Client: The target is serine--tRNA ligase from an unclassified Mesorhizobium, possibly just one domain of it.

Target sequence: MNWRKSVEARFVFNPSRAIDPRDIAQIDQDILGDRKRLQGALVLGLEQLKQTRAQILAAREHSRPEMERLRLALDQSSANVAAISG

Starting binder: SSEVFRELAEEAKRILEEAESPEEAGQRLMDAMQRALEEVFRNPNSGSPSPEEIEAFISGLEAIEEEAAENPSMSALEIIEKIIELIERFAQ

Modelled complex:
């Protein structure tokens, strides 16, 4: 859909028509509302994207230490079993 | 590496064709971006962008938001157009 052309058509299609001031005010409120809501969506979406980026980076940075912690835990578990079974 | 952005660009085209307002388009674009990054998190080797590409993309989106915040005369349509240009740049 091409809302740009639709908006322009509303204003250009009837240029000689007497424009009711109440219609102008409503159009202004609709345009301001759309822009404000769009900006809010962008701000909130950016915060969500930053959180996901942080998760991606954390997962990549933690894979090596988590593998090392897992290896150490397995080594300690094996030593504990040997001592108990002993 | 840029398959995630190429798929995002394809989805963005569908969003522009289907959306009935700039607000709807913006919300769906942000949702699509979020899903794209969640796929990178879930499956990092499937055409995944590098951490540097992800940061550059998010920085580009931040710049658009800052420009909109600093310039109240910047229309909703212009904001959408800049977001699309950003997506297409990364989808090359």

Consultant: Every structure and effect described here comes from computational prediction rather than measurement.

Client: The first mutant is E55P/E62G. Binder E55 and E62, in helix 3, form salt bridges with target R53 and K50, and E62 also touches target L46. What happens?

Consultant: Predicted binding is much weaker, and the model cannot place the binder reliably. Both salt-bridging side chains are gone, and proline and glycine tend to destabilize helices, so either mutation could be responsible.

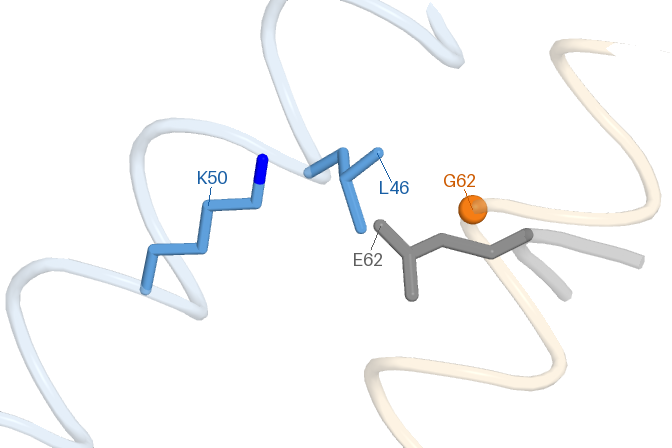
E62G beside target L46 and K50, with the old side chain gray, the new one orange and target residues blue. Throughout, dashed lines are the polar contacts of just the one model drawn; the text follows the consensus of the predictions, so the two can differ.

Client: What about E23Q/E62D/A69L? E23 pairs with target R37 but sits near the target's acidic D34, E62 bridges to target K50, and A69 grazes target Q39.

Consultant: This mutant has weaker predicted binding. Q23 touches R37 without a salt bridge, D62 keeps its bridge but no longer reaches target L46, and L69 adds little. The lost packing may matter, though no mutation is isolated.

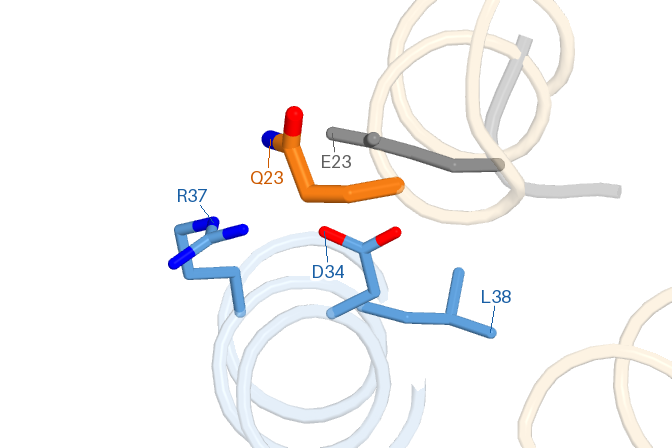
E23Q with target D34, R37 and L38.

Client: And L16W/I58D? L16 makes a backbone hydrogen bond with target M1, and I58 lies against target L49 and R53.

Consultant: Predicted binding drops sharply, leaving no dependable pose. A charge beside greasy L49 is plausibly costly, but the bulky tryptophan could also contribute.

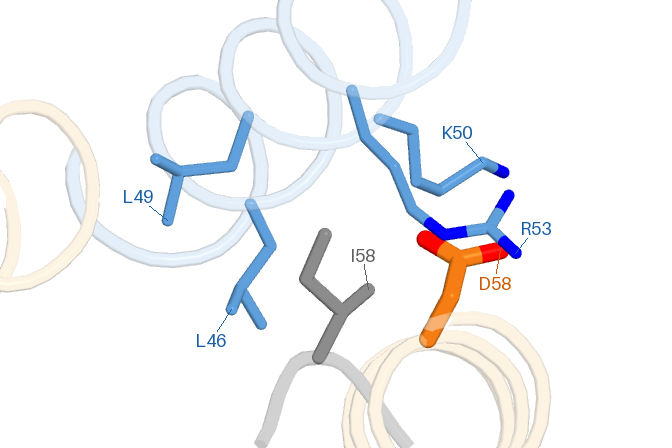
I58D with target L46, L49, K50 and R53.

Client: In M30L/P51V/M74E, M30 starts on target L42 and G45, P51 on target L57 and R60, and M74 bonds to target R35 through its backbone. How does it fare?

Consultant: It is predicted to bind more weakly. L30 adds target A41 and E74 keeps the backbone bond, but V51 loses R60, and binder L61 leaves L42. These small shifts don't single out a cause.

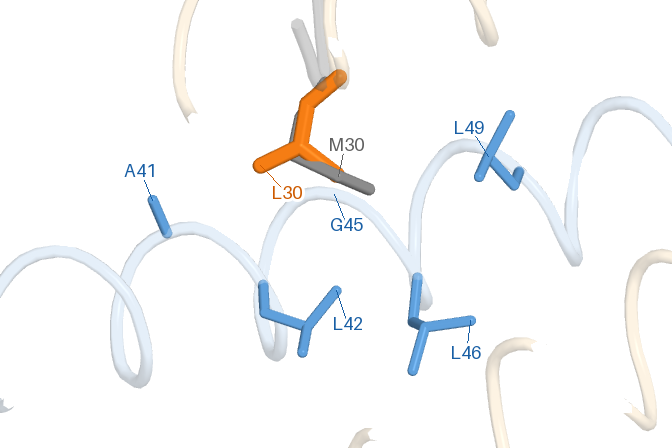
M30L with target A41, L42, G45, L46 and L49.

Client: What does L77E do? That leucine, in helix 4, rests on target W3 and R4.

Consultant: Predicted binding is stronger, and this becomes the best design so far. E77 still touches W3 but no longer packs against R4. An acid may suit this basic neighborhood better than leucine, although no new salt bridge appears to confirm that.

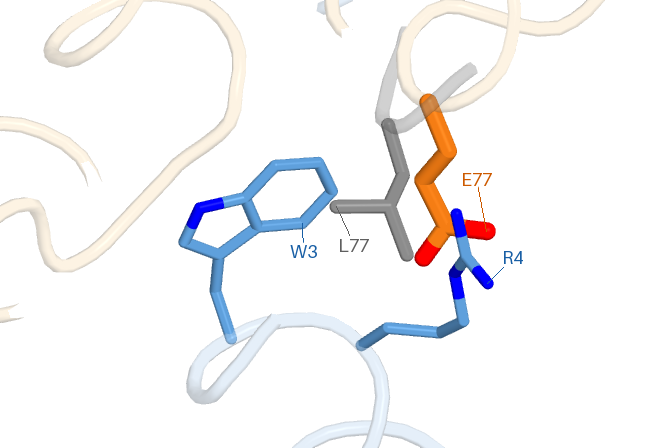
L77E with target W3 and R4.

Client: With E77 carried forward, what about E20N/Q34E? E20 brushes target W3, while Q34 touches target Q48 and hydrogen-bonds to target T52.

Consultant: Predicted binding is about the same. N20 stays peripheral and E34 keeps both contacts, probably because glutamate has glutamine's shape and can also accept a hydrogen bond. Neither mutation is kept.

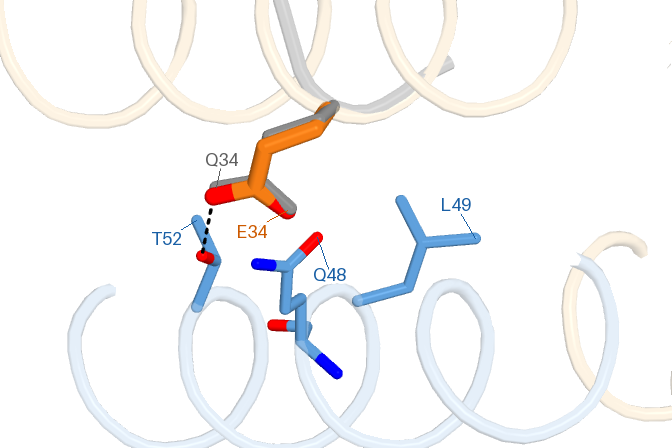
Q34E with target Q48, L49 and T52.

Client: Then Q34K/V40A/E77L? Q34 meets target Q48 and T52, V40 sits on target I56, and E77 on target W3.

Consultant: The result is far weaker predicted binding, with no trustworthy pose. Restoring leucine undoes the earlier gain. Lysine cannot accept a hydrogen bond and alanine offers I56 less surface, so both may add to the damage.

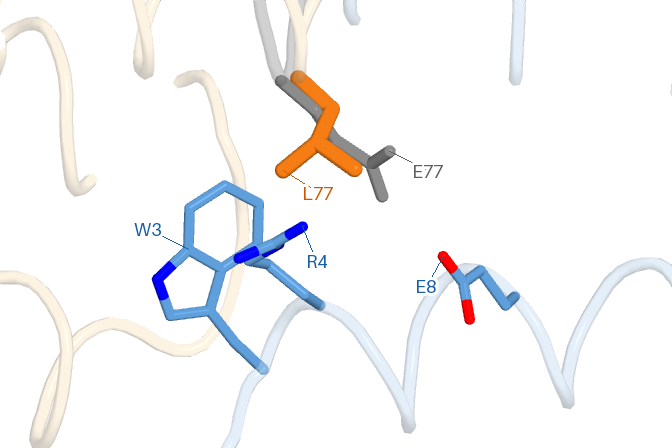
E77L with target W3, R4 and E8.

Client: What of A19W, at a loop alanine that just reaches target W3?

Consultant: Predicted binding hardly moves. W19 finds no lasting contact with the target, so its large ring apparently goes unused, and alanine stays.

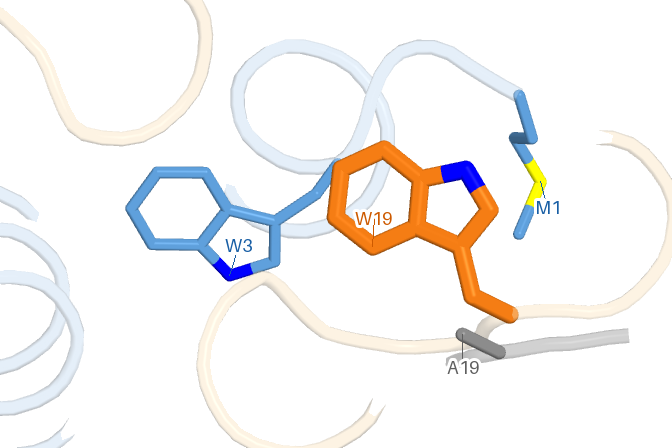
A19W with target M1 and W3.

Client: How about P72Y/E77D? P72 skims target R35, and E77 leans on target W3.

Consultant: There is no real change in predicted binding, and neither is adopted. Y72 remains marginal and D77 still touches W3, which suggests that either acid serves at 77.

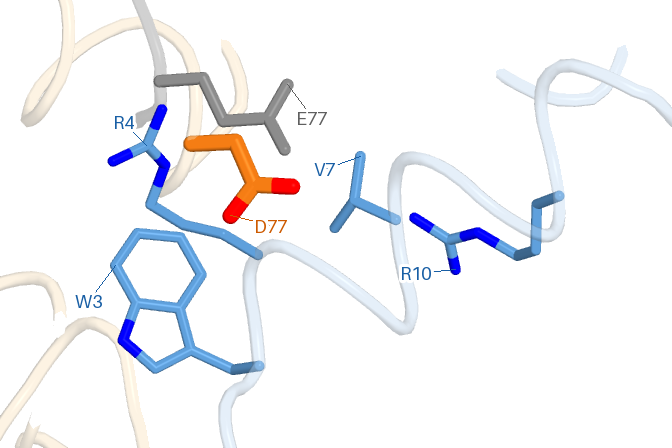
E77D with target W3, R4, V7 and R10.

Client: A68, in helix 3, hydrogen-bonds to target R35 through its backbone. What comes of A68E?

Consultant: Predicted binding becomes much weaker. E68 keeps that bond and adds a salt bridge to R35 and a hydrogen bond to target Q39. However, binder P22, L61 and I79 lose their packing on target D34, L42 and R35, respectively. The longer side chain may disturb the surrounding fit more than its new bonds repay.

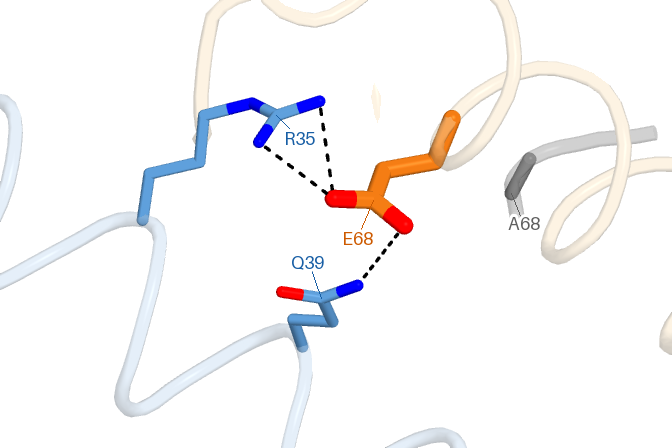
A68E with target R35 and Q39.

Client: And A68W/E77V/E81Y? A68 has its backbone bond to target R35, E77 touches target W3, and E81 has no consistent partner.

Consultant: Predicted binding falls steeply. W68 presses on target R35, L38 and Q39, V77 reaches target I24 and D28, and Y81 also meets I24. Yet binder residues 68 and 71 lose their backbone bonds to R35, and A76 and I79 come away from it. Crowding at 68 would fit the A68E result, though the acid at 77 is lost too.

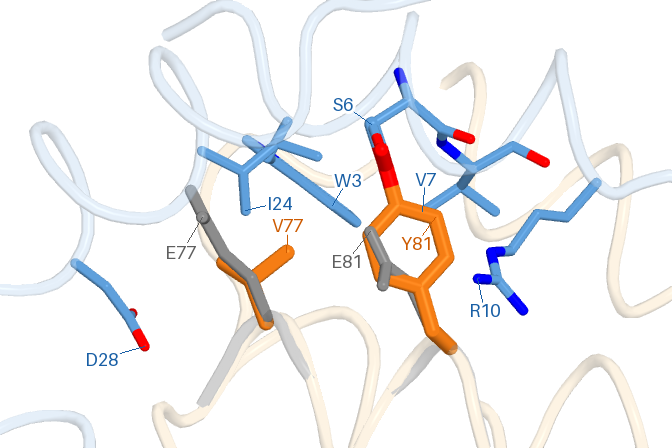
E77V and E81Y with target W3, S6, V7, R10, I24 and D28, the old binder overlaid on the new pose.

Client: What about A69H, where the alanine lightly touches target Q39?

Consultant: Predicted binding stays level, so it is not kept. Histidine makes the same glancing contact, suggesting that 69 has more room than 68.

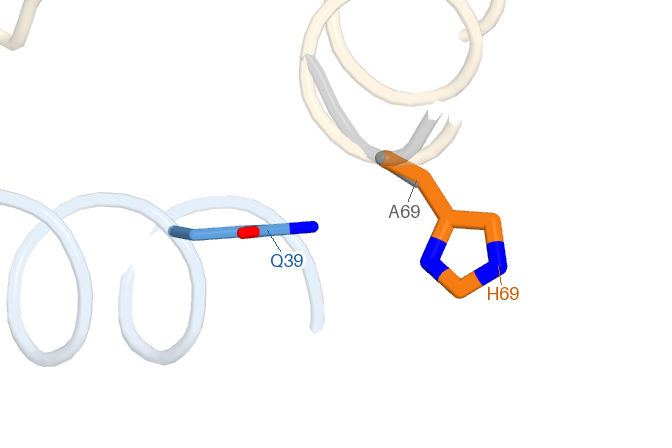
A69H with target Q39, the old binder overlaid on the new pose.

Client: In L16R/M33A, L16 starts against target M1, and M33, in helix 2, against target L49. What is the effect?

Consultant: Stronger predicted binding makes this the best design so far. Both new residues keep those partners. Binder M30 gains target L46, I54 gains target I56 and I83 gains target L42, while L61 loses L42. A smaller residue at 33 may let the helices settle closer, but R16 could share the credit.

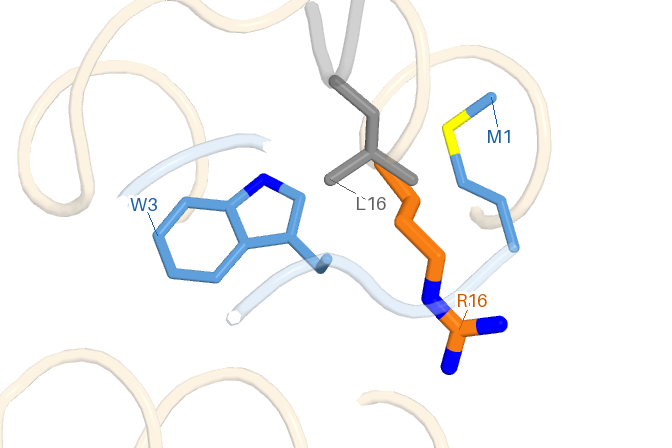
L16R with target M1 and W3.

Client: Building on that, what does E20D do? E20 now has no stable target contact.

Consultant: It leaves predicted binding essentially unchanged and is not carried forward. D20 only brushes target W3 and S6, so this loop position probably contributes little.

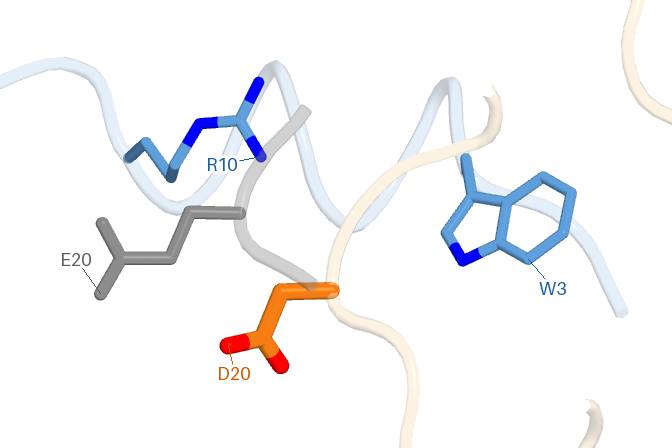
E20D with target W3 and R10.

Client: And I58A? The isoleucine lies against target L49, K50 and R53.

Consultant: Predicted binding is much the same, although A58 gives up those contacts and only grazes target L46. I58 stays, but its bulk seems dispensable. Any harm from I58D more likely came from charge or aspartate's poor fit in a helix than from lost size.

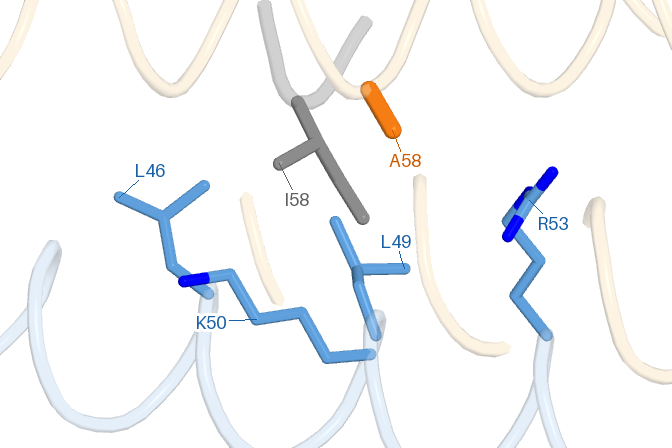
I58A with target L46, L49, K50 and R53.

Client: What about E65F/E78Y? E65 spans target L42, V43 and L46, while E78 has no regular target partner.

Consultant: Here predicted binding is weaker. F65 touches only L42, Y78 finds no partner, and binder N71 loses its backbone bond to target R35. A rigid ring may follow this hydrophobic patch less well than a flexible chain, though Y78 is not ruled out.

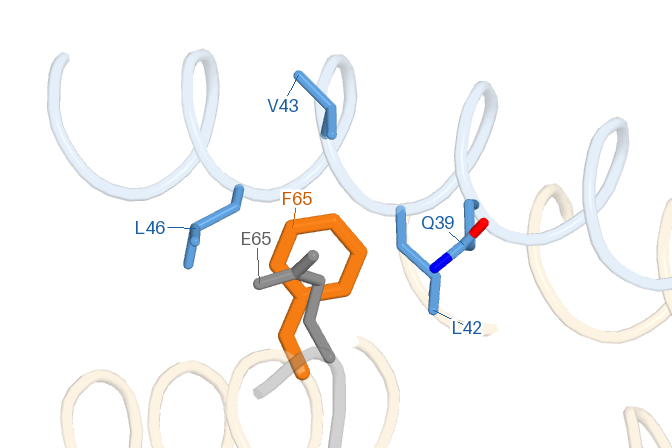
E65F with target Q39, L42, V43 and L46.

Client: How does E17L/E55D/E62K do? E17 makes no lasting target contact, E55 now only skims target R53, and E62 bridges to target K50.

Consultant: Predicted binding holds steady, and none is kept. L17 stays off the target, D55 forms a salt bridge with R53, and K62 touches target L46 despite the like charge of K50. The bridge at 62 looks optional, unless the new contacts offset its loss.

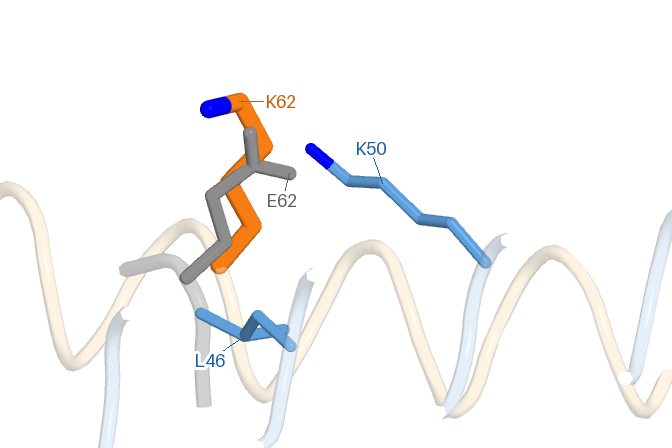
E62K with target L46 and K50.

Client: And E20K/Q34V/P51I? E20 has no firm partner, Q34 touches target Q48 and hydrogen-bonds to target T52 and the L49 backbone, and P51 rests on target L57 and R60.

Consultant: No clear difference in predicted binding emerges, so these are set aside. K20 grazes target W3 and S6, and V34 packs against Q48 and L49 without the hydrogen bonds. I51 keeps only L57, while binder P49 gains a backbone bond to R60. Packing may stand in for polar bonds at 34.

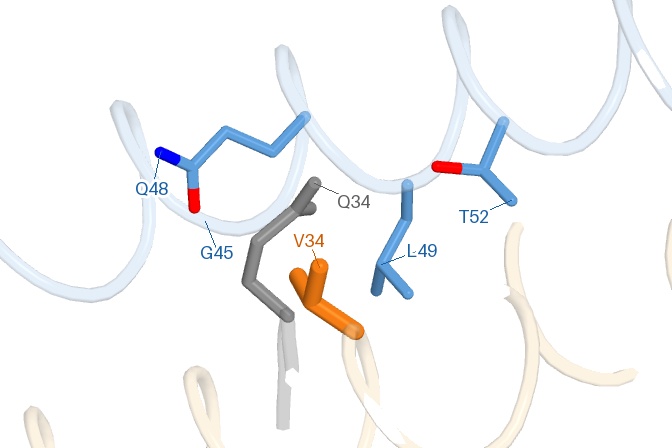
Q34V with target G45, Q48, L49 and T52.

Client: What about E23V/P51T/E65R? E23 pairs with target R37 near target D34, P51 touches target L57 and R60, and E65 covers target L42, V43 and L46.

Consultant: Predicted binding is stronger, and all three are kept. V23 packs against D34 and R37 with no charge repulsion. T51 keeps L57 and hydrogen-bonds to R60, as does the backbone of binder P49. R65 covers the same three residues, presumably with its long stem. E23Q also removed the repulsion, in a mutant with weaker predicted binding, so that alone may not explain the gain.

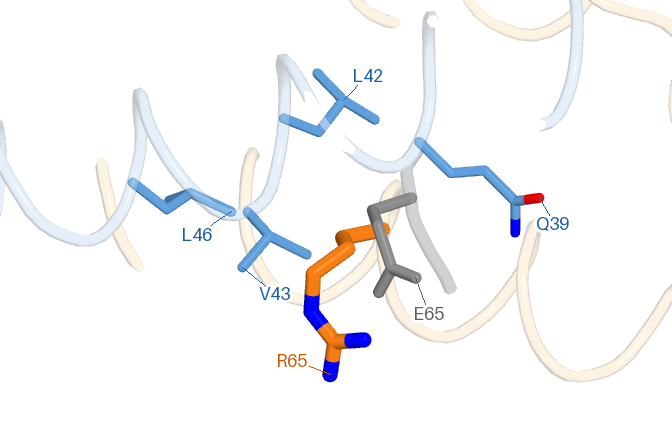
E65R with target Q39, L42, V43 and L46.

Client: Which design is best overall?

Consultant: That last one, L16R/E23V/M33A/P51T/E65R/L77E, with a confidently modelled interface and far stronger predicted binding than the start.

Its sequence is: SSEVFRELAEEAKRIREEAESPVEAGQRLMDAAQRALEEVFRNPNSGSPSTEEIEAFISGLEAIREEAAENPSMSAEEIIEKIIELIERFAQ

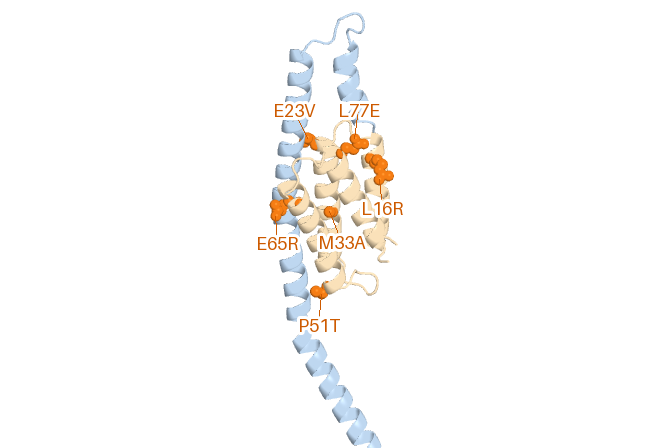
The final complex, with the target pale blue, the binder pale orange and side chains that differ from the start as orange spheres.

Client: So what does this target want from a binder?

Consultant: The predictions favor mostly nonpolar cover for the target's helical stripe of L42, L46, L49 and I56, supplied by binder M30, A33, L37, V40, F41, I54 and L61. Target W3 is met by binder P22, A25, I80 and position 77, where an acid is preferred to leucine. Target R35 takes backbone hydrogen bonds from binder 68, 71 and 74, and 68 does best as a small alanine.

With less certainty, since they changed in groups, the predictions favor valine at binder 23, alanine at 33, a hydrogen-bonding threonine at 51 and a long, flexible side chain at 65. Binder 19, 20 and 69 tolerate the swaps tried, and 58 can shrink. The clearest thing to avoid is a larger residue at 68, even one that adds bonds. Proline or glycine at 55 and 62, aspartate at 58 and an aromatic ring at 65 are also suspect.